Biochemist: How does a binder grip a helical surface where greasy valines lie among asparagines, arginines and glutamates? The target is a hemerythrin domain-containing protein from a candidate division NC10 bacterium.

Target sequence: MKATDIIITDHNIIRKALLSLDRALLMRPPHWTVVARNVANYLDVELREYLNSEEVWLFQPLAKTGADAAGVVAELEREHRDLEARLAEFKALTRQPIGDATAELVRQRGLALVKEFLHHMFLEEELGFTLAEQRLGSAHLERVAEHILLLREAEKGLEEPAAID

Starting minibinder: SERAEAKRELRRLRDEAYALYVRIERNDTDELWDAFFDVLAKAFDIIYRVMSSPRDVRLSYEAAIAVQYGQLGEAMPILRRLIRRLD

The two are predicted to dock like this:
């Protein structure tokens, strides 16, 4: 298993959340407010770790392989900052009461967020991951995958104290 | 207290959601789904107000997605778990 395989799994989890938001924004209240608020909260909690994993474990080593790779990484990292800002704005908007005037703004911002995020992940998979596999190679990406999985197991231990349900 | 009041209200909303769940399983109508989503909107608004841990956020999201896709058998145990976590 390579680090790019782990990150594609993360992308599929994020895609599911984004497609749920996209579907919900076509419904009417109260249906879409339930989903929109929960997707915004979920992404706010989870996205930082997903983006940081890409940046630390994939992008930073890739950027060192040449000026062309450094350029691709710089653009993808700029998109990460833009997505984080758009998510924070969207989350703040969904925390307000959603009446008729606010509903259209939530819909417009939500659909834009979905589109930007899906496009970003497409560019990562078609350009960034292809370049990373070519430049870093399978052995490097397998070692990185082992580190990511170990760190995620350690973090699970910190988040879930020994409580028995 | 605010937490105790939230828990009591969530228990009432949970019981109402279970009653609607049973009715939907017998006779799946748009009106019953609208009523069910109204109950859940109220419940998740309370959860938004009083719960902030990453684990609670993940559980709330999982329940909302399960309901969105009609998986009520998966959603209702999650809602029950969220209510217990207020203890």
């Amino acid at each position: 298993m390579k680090a790019t395989d782990i990150i594609i799994t993360d992308h599929n989890i994020i895609r599911k959340a984004l497609l749920s938001l996209d579907r919900a924004l076509l419904m009417r209240p109260p249906h879409w407010t339930v989903v929109a608020r929960n997707v915004a909260n979920y992404l706010d909690v989870e996205l930082r770790e997903y983006l940081n994993s890409e940046e630390v474990w994939l992008f930073q080593p890739l950027a060192k392989t040449g000026a062309d790779a450094a350029g691709v990484v710089a653009e993808l990292e700029r998109e990460h900052r833009d997505l984080e800002a758009r998510l924070a704005e969207f989350k703040a908007l969904t925390r307000q009461p959603i009446g008729d005037a606010t509903a259209e703004l939530v819909r417009q911002r939500g659909l834009a967020l979905v589109k930007e995020f899906l496009h970003h992940m497409f560019l990562e998979e078609e350009l960034g991951f292809t370049l990373a596999e070519q430049r870093l190679g399978s052995a490097h990406l397998e070692r990185v995958a082992e580190h990511i999985l170990l760190l995620r197991e350690a973090e699970k231990g910190l988040e879930e104290p020994a409580a028995i349900d | 207290s605010e937490r105790a009041e939230a828990k009591r209200e969530l228990r009432r909303l949970r019981d109402e959601a279970y009653a609607l769940y049973v009715r939907i399983e017998r006779n799946d109508t748009d009106e019953l789904w609208d009523a069910f989503f109204d109950v859940l909107a109220k419940a998740f608004d309370i959860i938004y107000r009083v719960m902030s841990s990453p684990r609670d956020v993940r559980l709330s999201y999982e329940a909302a997605i399960a309901v969105q896709y009609g998986q009520l058998g998966e959603a209702m145990p999650i809602l029950r778990r969220l209510i217990r976590r207020l203890d």

Structural biologist: It must cover the hydrophobic patches without stranding polar groups. Nothing here has been made or assayed; structures and outcomes alike are computed. Each mutant is compared with the template, the best design so far.

Biochemist: What do the binder mutations S60A and L72A do?

Structural biologist: Ser60 hydrogen-bonds to target Asn38; Leu72 has no lasting target contact. The mutant ranks worse. Ala60 only grazes that asparagine, but neither mutation can be blamed alone.

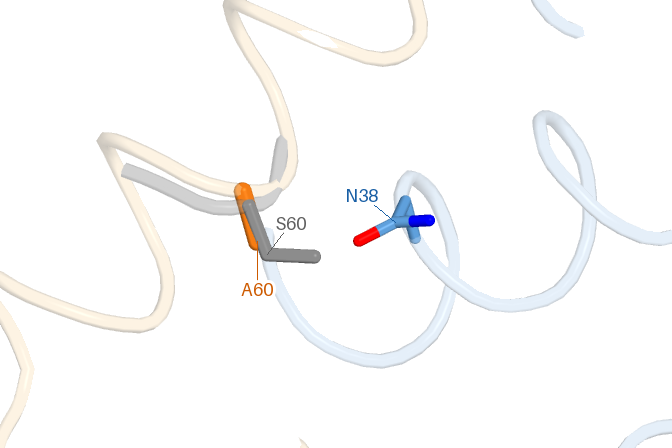
S60A beside target Asn38, with the old side chain gray, the new orange and the target blue. These views use one predicted model apiece and draw its polar contacts as dashes; the text counts only contacts that most of the models share.

Biochemist: And those two with D45N?

Structural biologist: Asp45 has no regular target partner. This mutant scores far below the template. Binder Asn45 and Tyr48 gain hydrogen bonds to target Arg37 and Asn38, respectively. D45N seems costly in this background, though the contacts don't explain why.

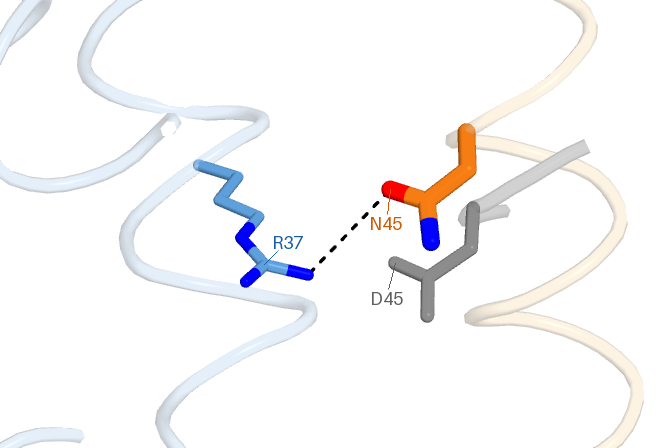
D45N beside target Arg37.

Biochemist: What about F44Q and Y48M?

Structural biologist: Phe44 rests on target Val34, Tyr48 on target Asn41. The ranking is essentially unchanged, so the template stays. Both replacements meet target Arg37, while target Val34 gains a backbone hydrogen bond from Gln44 and contact with binder Leu40, perhaps offsetting the lost rings.

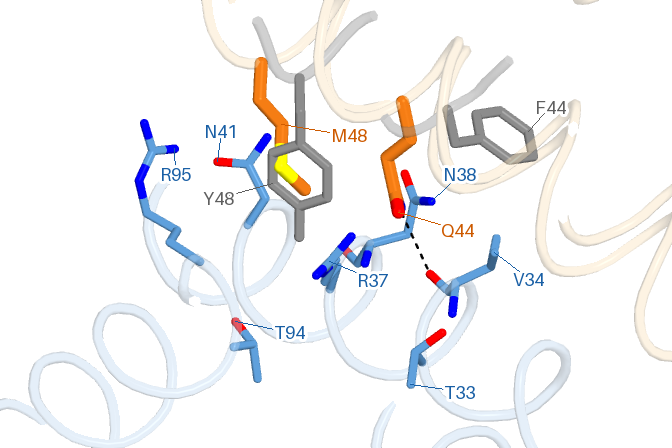
F44Q and Y48M near target Val34, Arg37, Asn38 and Asn41.

Biochemist: Suppose S60A comes with A63L?

Structural biologist: Ser60 has its hydrogen bond to target Asn38; Ala63 doesn't engage the target. The pair is predicted to strengthen binding and enters the template. Ala60 gives up that bond, but binder Phe44 and Tyr48 close against the asparagine, Tyr48 hydrogen-bonding to it. Both replacements favor helices and may help seat the binder.

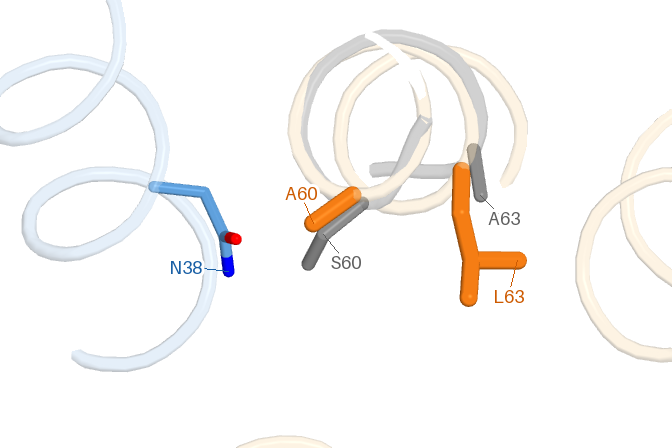
S60A and A63L with target Asn38.

Biochemist: How about A41E with Y61F?

Structural biologist: Ala41 brushes target Val34, and Tyr61 nestles among target Ala17, Val39 and Tyr42. The mutant is far less likely to bind, by the model, and has no reliable placement. A charge near valine or the missing hydroxyl could be responsible.

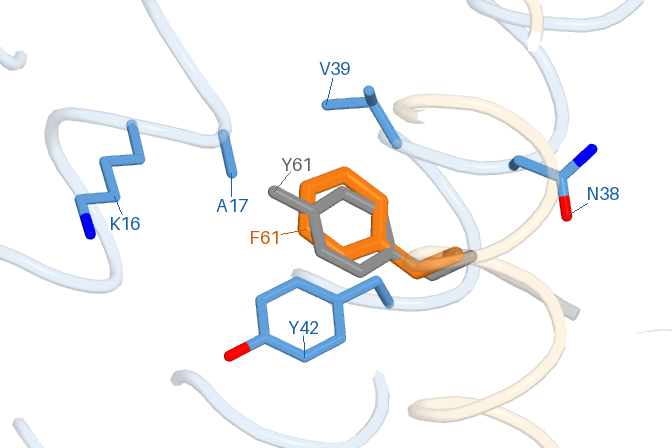
Y61F among target Ala17, Val39 and Tyr42.

Biochemist: And P77A with L79F, in helix 4?

Structural biologist: Neither original residue consistently touches the target. This mutant scores above the template and replaces it. The new side chains make no lasting target contacts either, so any benefit is presumably indirect: removing proline may regularize the helix, or phenylalanine may improve internal packing.

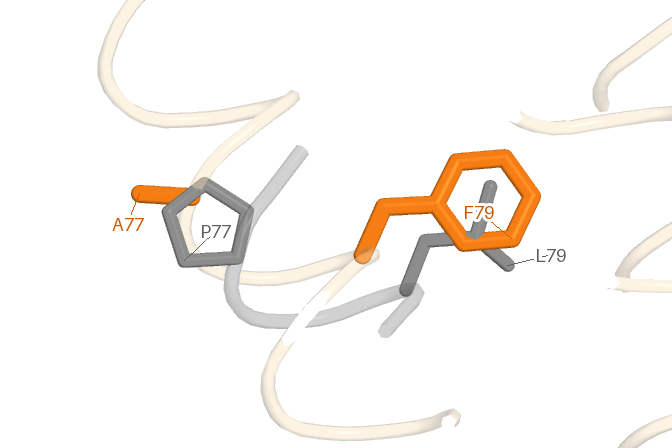
P77A and L79F, with no target residue close enough to draw.

Biochemist: What happens with F44L and P54F?

Structural biologist: Phe44 covers target Val34 and Asn38; Pro54 lies against target Val45 and Glu159. The mutant is expected to be a much weaker binder. Of those partners, Leu44 keeps only Asn38 and Phe54 only Val45. Binder Leu40 reaches target Val34, but binder Tyr48 loses a hydrogen bond to target Asn41, which binder Val57 also leaves, suggesting a shifted fit.

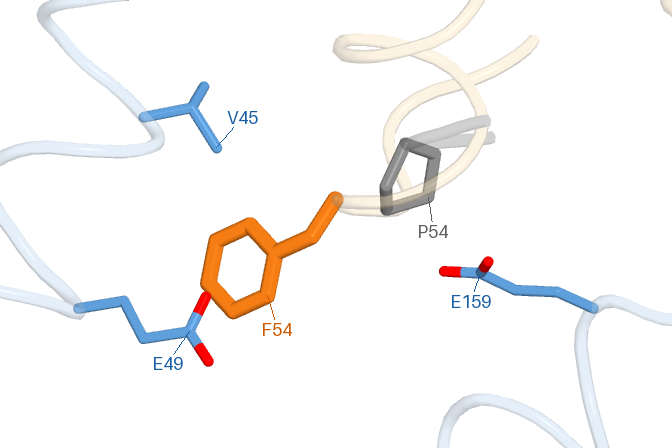
P54F near target Val45, Glu49 and Glu159.

Biochemist: V57E and I65V, in helix 3?

Structural biologist: Val57 sits against target Asn41 and Val45; Ile65 skims target Ser20, Val35 and Val39. The result ranks far worse. Glu57 retains only target Val45, and Val65 just brushes target Ser20. Holding a carboxylate against valine probably costs hydration.

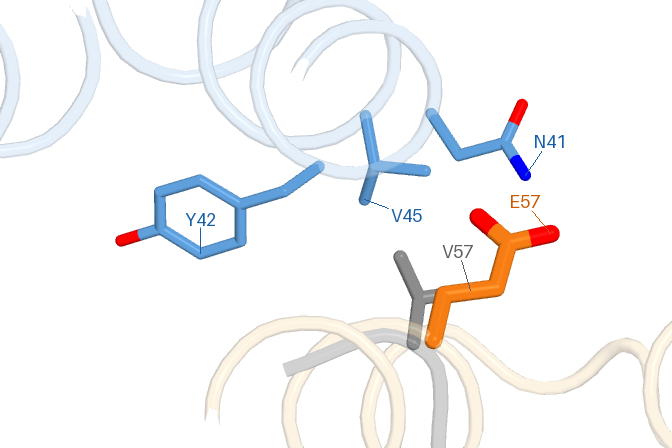
V57E beside target Asn41, Tyr42 and Val45.

Biochemist: What of D38V and R85L?

Structural biologist: Asp38 grazes target Pro30, and Arg85 target Glu160. The mutant scores about level with the template, which stays. Val38 has no regular partner and Leu85 skims target Pro161, so these peripheral charges seem dispensable here.

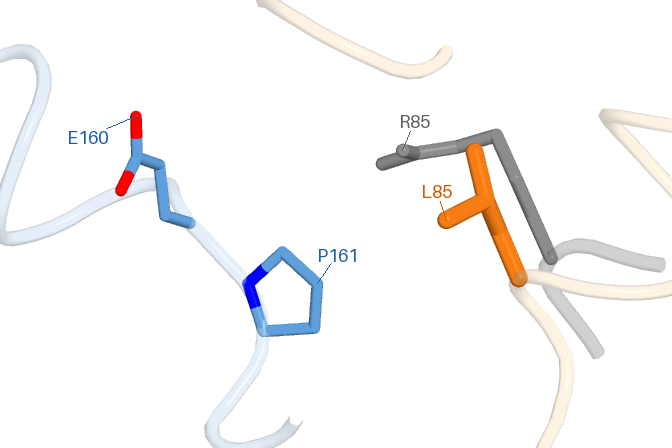
R85L near target Glu160 and Pro161.

Biochemist: And R55Q with I65A?

Structural biologist: Arg55 forms a salt bridge with target Glu160; Ile65 lightly touches target Ser20, Val35 and Val39. These mutations are predicted to weaken binding. Gln55 merely brushes target Glu159 and Glu160, and Ala65 leaves the valines. New contacts from binder Val57 and Gln68 apparently cannot repay the lost charge pairing and bulk.

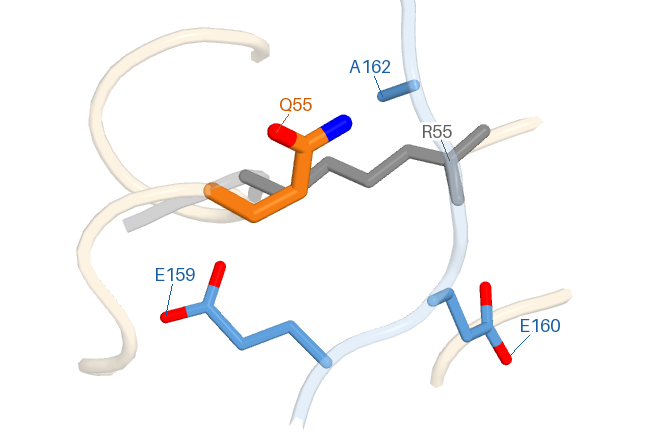
R55Q near target Glu159, Glu160 and Ala162.

Biochemist: What if F44Y accompanies the reversal A60S?

Structural biologist: Phe44 lies on target Val34 and Asn38, and Ala60 just reaches the latter. The mutant ranks worse. Tyr44 keeps both partners, Ser60 doesn't recover its hydrogen bond, and binder Tyr48 loses target Asn41, although binder Val57 gains target Tyr42. The added hydroxyls may lack partners.

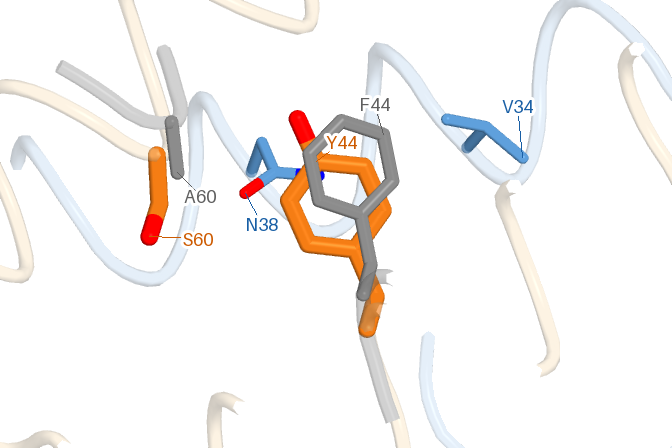
F44Y and A60S beside target Val34 and Asn38.

Biochemist: How do D34E and A60I fare?

Structural biologist: Asp34 makes a salt bridge to target Arg28 and a hydrogen bond to target His31; Ala60 grazes target Asn38. The mutant scores far below the template, with no dependable docking. Glutamate may overreach, or isoleucine may crowd the interface.

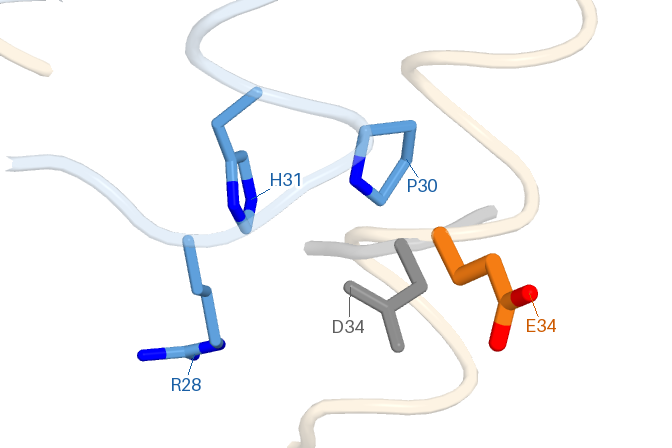
D34E near target Arg28, Pro30 and His31.

Biochemist: And W33Y, D45N and L72A together?

Structural biologist: Trp33 leans on target His31, Asp45 now pairs with target Arg37, and Leu72 has no target partner. This mutant is expected to be a stronger binder and becomes the template. None of the replacements holds a target contact. Target His31 trades its hydrogen bond from binder Asp34 to Asp38, binder Phe37 gains target Met27, and binder Asp30 releases target Arg28. The smaller ring may let helix 2 resettle, but W33Y is never isolated. The other two mutations featured in losing mutants, so context seems to matter.

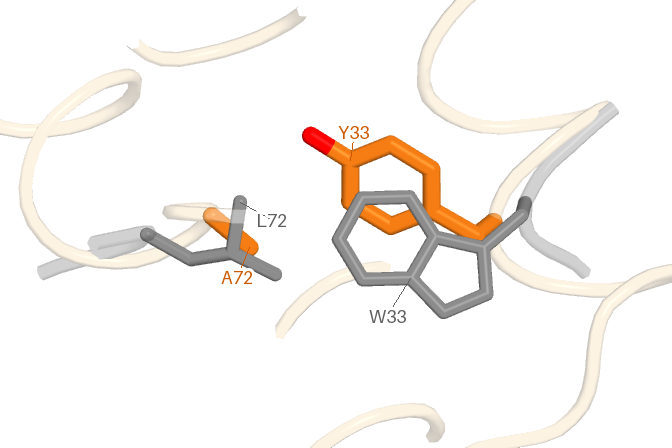
W33Y and L72A, with the old binder laid onto the new pose and no target residue near enough to draw.

Biochemist: What about D34W and Y61L?

Structural biologist: Asp34 pairs with target Arg28 and touches target His31; Tyr61 contacts target Ala17, Val39 and Tyr42. By the model, the mutant is much less likely to bind, and its placement is uncertain. Losing either the charge or the broad ring could explain that.

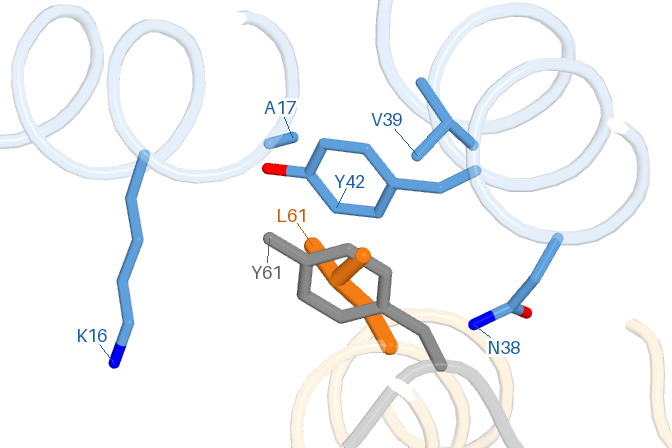
Y61L among target Ala17, Val39 and Tyr42.

Biochemist: And Y48W, V57Q and A64Y?

Structural biologist: Tyr48 lies against target Arg37 and hydrogen-bonds to target Asn38, which Ala64 also touches; Val57 meets target Asn41 and Val45. The mutant ranks far worse. No convincing complex emerges, possibly because the larger side chains overfill a close fit.

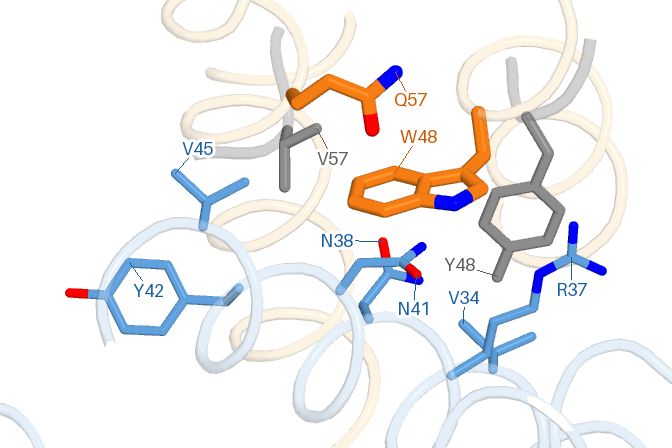
Y48W and V57Q laid onto the template's pose, near target Arg37, Asn38, Asn41 and Val45.

Biochemist: Which design comes out best?

Structural biologist: The one carrying W33Y, D45N, S60A, A63L, L72A, P77A and L79F. It ranks far better than the start, with a confidently predicted interface.

Final sequence: SERAEAKRELRRLRDEAYALYVRIERNDTDELYDAFFDVLAKAFNIIYRVMSSPRDVRLAYELAIAVQYGQAGEAMAIFRRLIRRLD

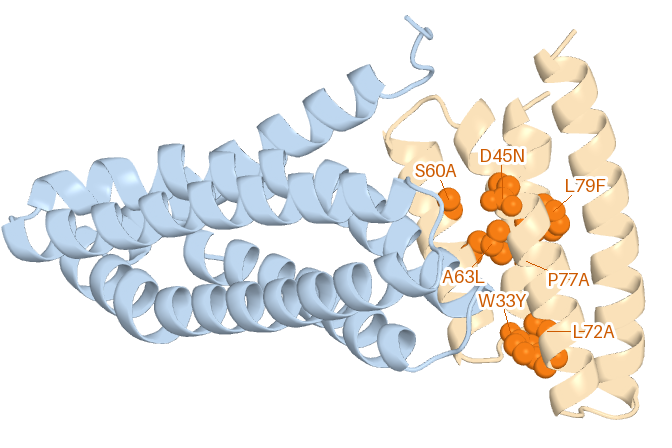
The final complex, target pale blue and binder pale orange, with mutated side chains as orange spheres.

Biochemist: So what does this target want?

Structural biologist: The predictions favor an aromatic and hydrophobic center: binder Tyr61 against target Ala17, Val39 and Tyr42, binder Val57 on target Val45, and binder Phe37 and Phe44 over target Val34. Around target Asn38, they favor small alanines at binder positions 60 and 64 and a hydrogen bond from binder Tyr48, although glutamine at 44 with methionine at 48 is tolerated in the starting design.

Complementary charges flank that center: binder Asp34 and Asp38 pair with target Arg28, binder Arg55 with target Glu160, and binder Arg58 with target Glu46 and Glu159. Helix-friendly residues away from the interface may help too.

Because the mutations come in groups, the warnings are tentative: avoid acids at binder positions 41 and 57, extra bulk at 54, 60 and 64, and replacing binder Asp34, Arg55 or Tyr61.